# Designing a minibinder for a Halomonas phospholipid transport protein

The target is the transporter-binding protein of a phospholipid transport system from Halomonas. The binding site is a largely helical surface, with hydrophobic side chains bordered by serines and charged residues.

Target sequence: MTRLLSQPLATLDVEQSTLRVTGDVGMTAAAELAAAGAKWLETGGEKAVGFDFSGVEKASSAVMSVLFEWLRTCKRHHIEVSAITLSAPLERLAALSELDALIHSPALTE

Starting minibinder, 92 residues long: SGISKEELIKMYKKLIEELEKGDMTEEEAEKKIEEFRKVKNPLARQAIRATAKSYLYERKVLKNSKDEDEREEAREAPILVKLFYLFLLENN

Co-folded model of the target and the binder:
Amino acid sequence: MTRLLSQPLATLDVEQSTLRVTGDVGMTAAAELAAAGAKWLETGGEKAVGFDFSGVEKASSAVMSVLFEWLRTCKRHHIEVSAITLSAPLERLAALSELDALIHSPALTE
Amino acid sequence: SGISKEELIKMYKKLIEELEKGDMTEEEAEKKIEEFRKVKNPLARQAIRATAKSYLYERKVLKNSKDEDEREEAREAPILVKLFYLFLLENN
């Protein structure tokens, strides 16, 4: 496990080609998390990655925007997305928005 | 014969504006969805449907619920839907 960013209420870690977000992600933290993860994706040389948001306790469009920015980065750099894991609150938000089937299909990046 | 991607995105953004300013009922939202059924892009049709439903869901929760957590979650739904479907429409 490698810590890429530590904020007062949220952290970004890398483990086995997976970016893991934990904690409470507000708008300021979201921008910094997105940038740190994007930099790792752009420079890391991984051909396939995962995103793990299971440690995010609040449903938030800010944290989902982090995911979308990383998906955009993966598309630009031809990185395959092998898995996306959401916390229960984020799953509820995705389901209300009819996004859960799309998010759980890695074809979003292709 | 078809609508350009740029025109489709403009139509979608206009739908968002109408949803944000008006008291659109579920029945009225279904009529809007049917008007866009002729759009050839399946993802665009899904975007229109999901967006209308998320705004209606938010309105119902904010009208009927005093639970602050439930209300906060409902406010996030249309924001998330806009961000995600704009991303998908622009990239497909």

The binder's fourth helix lays L80, L83 and F84 against a patch formed by target M64, F68, L93, L99 and L102. Nearby, binder E76 hydrogen-bonds to target S61, and binder E73 pairs with target R92. From the third helix, binder Q46, R49 and K53 converge on target E98.

The structures and binding effects described here are predicted, and none has been measured. Each variant mutates the binder and is compared with the baseline, the best design so far.

1. L to A at position 80 ranks about level with the baseline, which stays in place. Alanine keeps the contact with target L93 but no longer reaches M64 or L99, suggesting that leucine's extra reach adds little.

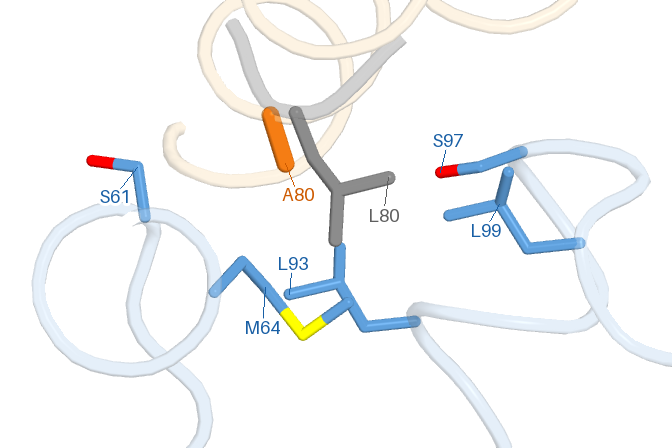
L to A at position 80 near target M64, L93 and L99, with the old side chain gray, the new one orange and target residues blue. In every panel, a dashed line is a polar contact in that particular model; the discussion ignores those that don't recur across predictions.

2. Y to W at position 57, E to Q at 76, L to R at 80 and F to L at 84 together score far below the baseline. The original residues touch target L96, S61 and the hydrophobic patch, but the variant cannot be placed reliably. Burying arginine's charge in that patch is one plausible cost.

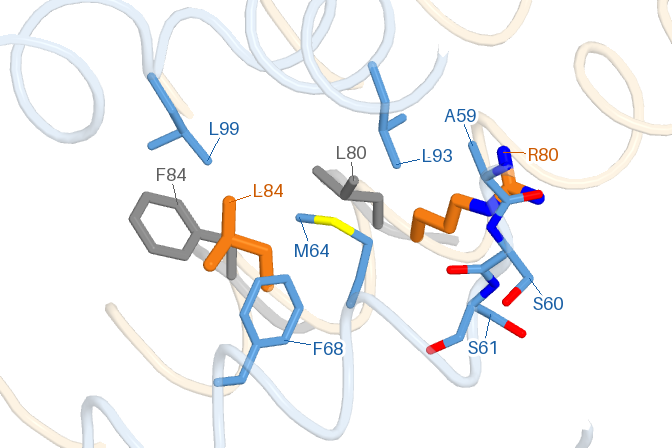
L to R at position 80 and F to L at 84, beside target M64, F68 and L99.

3. R to N at position 49 with E to W at 73 ranks lower. The mutations remove the charges that paired with target E98 and R92, respectively. Either loss could matter, though the new binding geometry is uncertain.

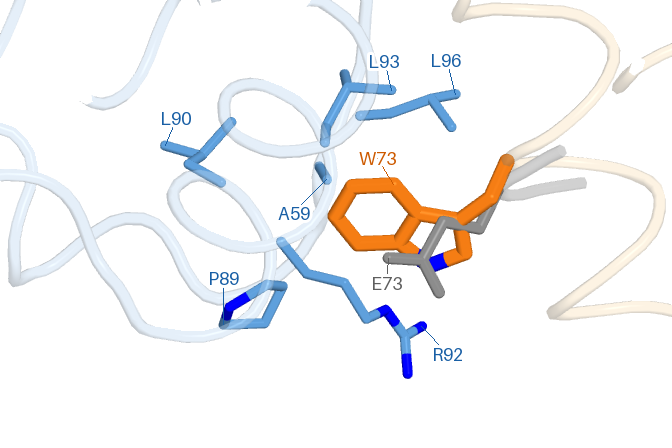
E to W at position 73, with target A59, R92 and L93.

4. A to F at position 77 plus F to Y at 84 is computed to be unfavorable. In the baseline, A77 grazes target L93 and S97, while F84 rests on target F68, L99 and L102. Enlarging both may crowd the interface, but there is no dependable model of the complex to confirm this.

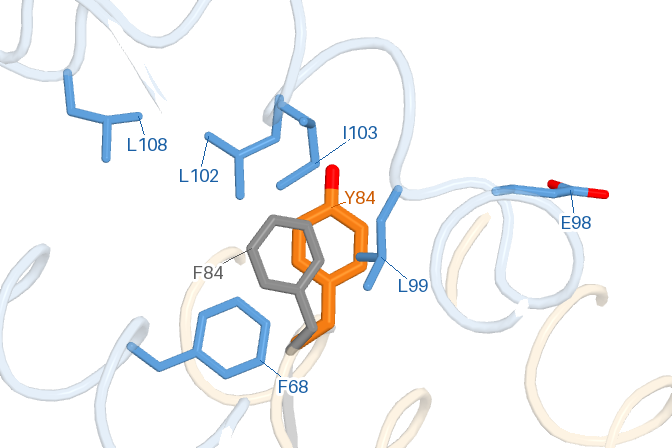
F to Y at position 84, facing target F68, L99 and L102.

5. E to L at position 76, F to L at 84, L to M at 88 and N to L at 91 leave the ranking about unchanged and are not kept. The binder shifts: L76 lies against target A59, S60 and L90, and binder L84 moves to target I103. New packing may offset the lost hydrogen bonds to target S61 and K75.

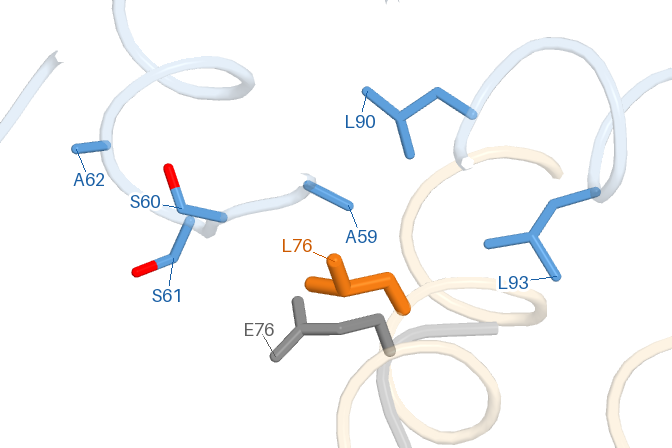
E to L at position 76, near target A59, S60, S61 and L90.

6. R to K at position 49 with E to Y at 76 ranks far lower. Lysine retains the charge that paired with target E98, so suspicion falls on the bulky tyrosine, which may not reproduce glutamate's hydrogen bonds to target S61. Without a trustworthy pose, that remains an inference.

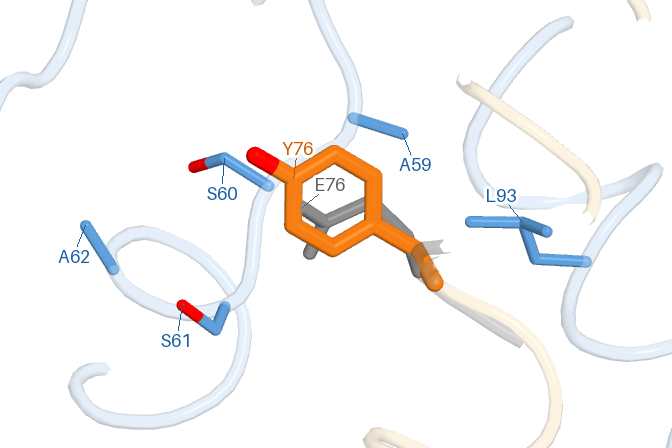
E to Y at position 76, beside target S60, S61 and L93.

7. I to K at position 79, L to P at 80, V to A at 81 and F to I at 84 score below the baseline. The replaced residues covered target S61, S97 and the hydrophobic patch, and their successors' contacts are unclear. Proline lacks a backbone amide hydrogen and could distort the main binding helix.

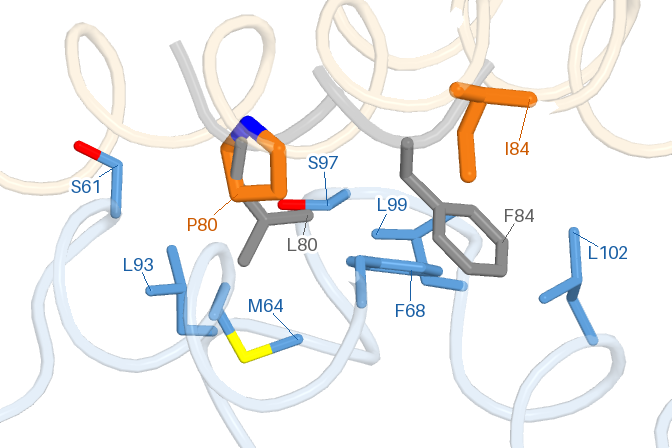
L to P at position 80 and F to I at 84, with target M64, F68 and L99.

8. A to I at position 50, A to F at 77, P to V at 78 and Y to V at 85 rank about the same, so the starting design remains the baseline. Binder I50 meets target S97, and binder F77 covers target L96 and S97. This packing may compensate as binder positions 46, 49 and 85 lose their polar links to target E98.

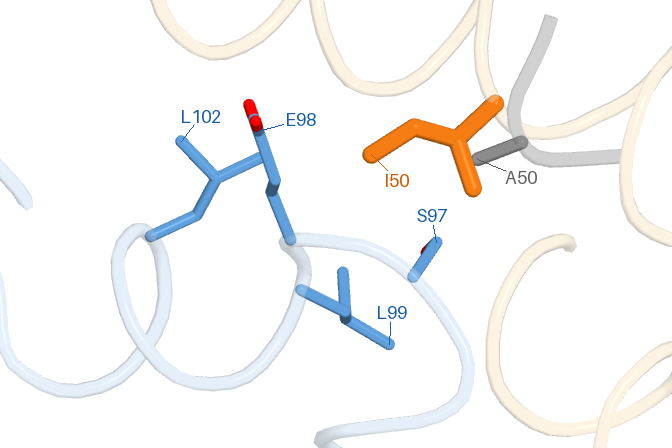
A to I at position 50, next to target S97 and E98.

9. E to R at position 72, L to A at 80, F to Y at 84 and N to Q at 91 rank higher, giving a new baseline. Binder Y84 preserves the ring's contacts with target F68, L99 and L102, while binder Q91 hydrogen-bonds to and leans on target K75. Binder F87 gains target F68, and binder R72 only brushes target A59. No single mutation can take the credit, but the gain comes despite losing the salt bridge from binder R49 to target E98.

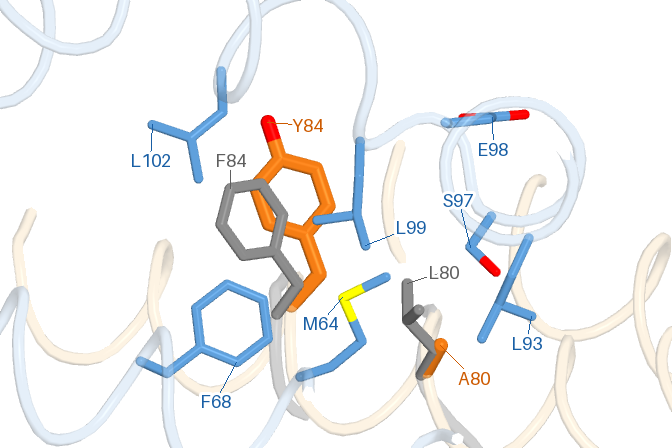
F to Y at position 84 and L to A at 80, against target F68, L93, L99 and L102.

10. E to S at position 76, L to M at 83, Y to K at 84 and F to Q at 87 are computed to be strongly unfavorable. No clear pose emerges. Binder L83, Y84 and F87 all touched target F68, and swapping both rings for polar chains probably undermines that cluster. Serine may also be too short to bond with target S61.

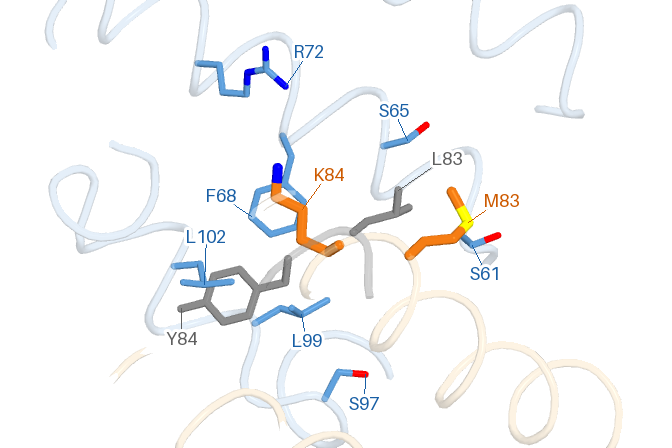
Y to K at position 84 and L to M at 83, near target S61, F68 and L99.

11. V to A at position 81 scores above the baseline and is carried forward. Alanine still touches target S97, while binder E73 gains contact with target A59 and binder E90 forms a salt bridge with target R72. The smaller side chain may let the helix settle more comfortably.

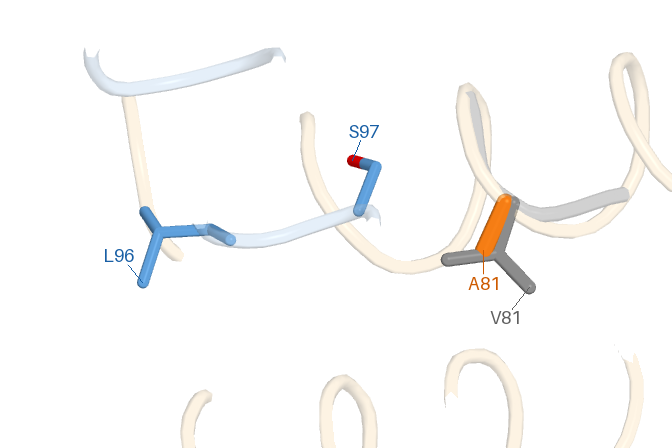
V to A at position 81, beside target L96 and S97.

12. Q to Y at position 46, I to K at 79, A to T at 80 and F to Q at 87 rank lower. Binder Y46 engages target E98 and L102, and binder T80 reaches more of the hydrophobic patch. However, binder K79 scarcely meets target S61, and binder Q87 hydrogen-bonds to target R72 while giving up F68 and L71. Lost hydrophobic packing may outweigh the additions.

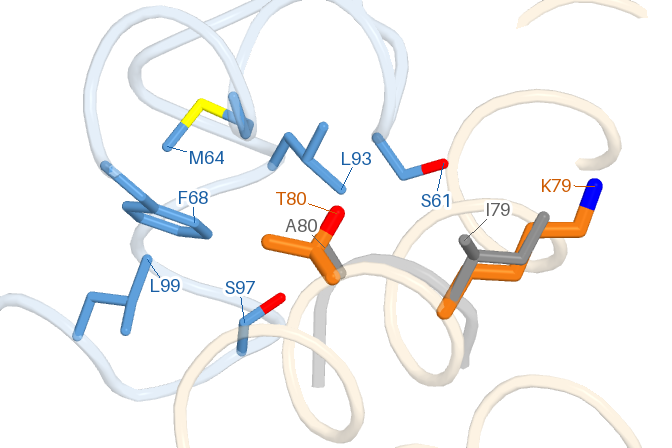
A to T at position 80 and I to K at 79, with target S61, M64, F68 and L93.

13. E to L at position 73, E to K at 76, A to G at 81 and Y to F at 84 score far below the baseline. The variant has no reliable placement, and it lacks the carboxylates that engaged target R92 and S61. Glycine may also loosen the helix.

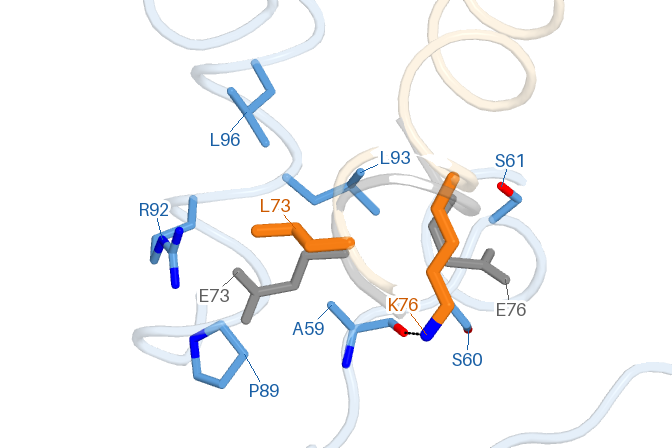
E to L at position 73 and E to K at 76, near target S60, S61 and R92.

14. E to T at position 76, A to L at 81, L to W at 83 and Y to F at 84 rank far lower. The new contacts cannot be assigned. Threonine may fall short of target S61, while leucine and tryptophan could overfill the spaces beside target S97 and F68.

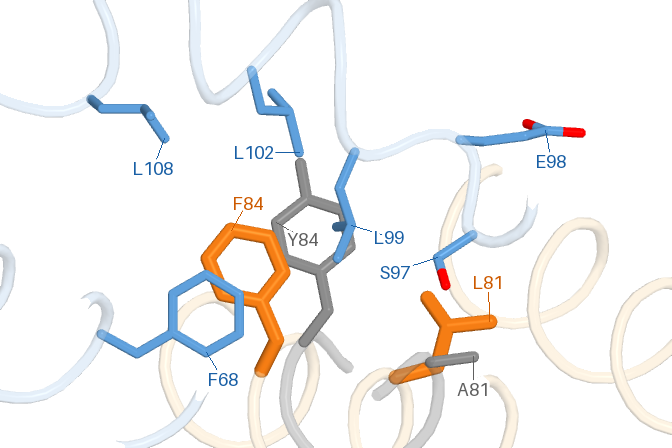
Y to F at position 84 and A to L at 81, facing target F68, S97 and L99.

15. K to I at position 82 with Q to W at 91 is computed to be favorable and becomes the baseline. Where glutamine hydrogen-bonded to target K75, tryptophan spreads across target L71, K75 and T109, with hydrogen bonds to the latter two. That may explain the gain, although binder position 82, which has no consistent target contact, could contribute indirectly.

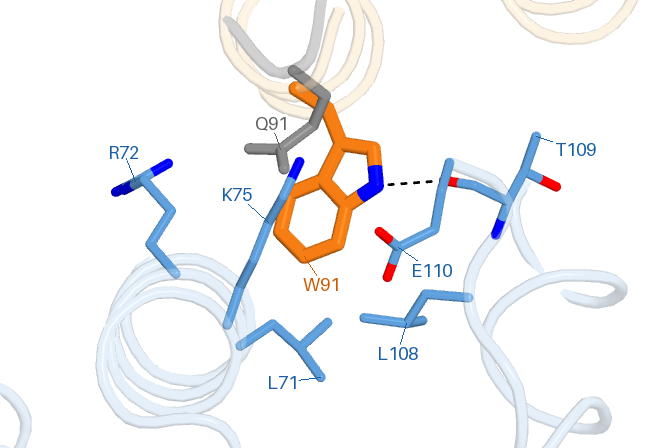
Q to W at position 91, with target L71, K75 and T109.

16. K to R at position 53, L to Y at 86, L to I at 89 and W to Q at 91 rank higher and are kept. Binder R53 maintains the salt bridge to target E98, and binder positions 86 and 89 make no lasting target contact. Glutamine gives up tryptophan's packing, leaving a hydrogen bond to target K75. These contacts do not explain the improvement.

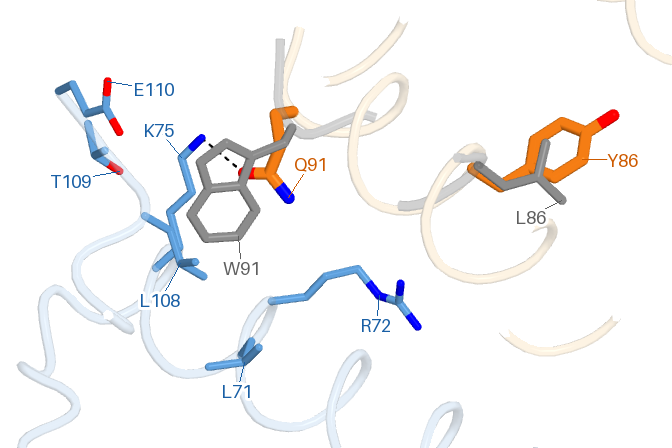
W to Q at position 91 and L to Y at 86, shown with target L71, R72, K75 and T109.

Variant 16 is the best design overall, ranking far above the start with a confidently predicted interface. It differs from the start by carrying R53, R72, A80, A81, I82, Y84, Y86, I89 and Q91.

Final sequence: SGISKEELIKMYKKLIEELEKGDMTEEEAEKKIEEFRKVKNPLARQAIRATARSYLYERKVLKNSKDEDERREAREAPIAAILYYYFLIEQN

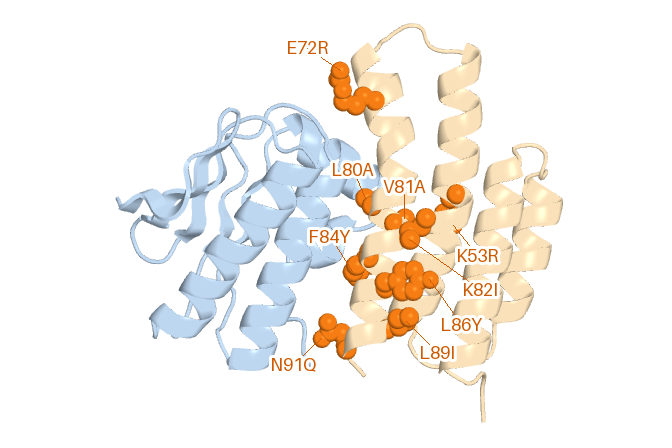
The final complex, with the target pale blue, the binder pale orange and side chains that differ from the start as orange spheres.

Against this target, the predictions favor a helix that surrounds target F68 with hydrophobic side chains: leucine at binder position 83 and aromatic rings at 84 and 87. Small residues suit the neighboring turn. Alanine is sufficient at binder position 80 and preferred over valine at 81, opposite target S97.

Around that core, the favored designs keep binder E76 hydrogen-bonded to target S61. Every variant replacing it ranks far lower except the shifted one with leucine, though all carry other mutations. They also pair binder E73 with target R92, binder E90 with target R72, and a positive residue at binder position 53 with target E98. Either glutamine or tryptophan at binder position 91 can engage target K75.

With the caution that these mutations come in groups, the predictions argue against arginine or proline at binder position 80, lysine or glutamine in place of the aromatic rings, extra bulk at 81 and 83, and removal of the glutamates at 73 and 76.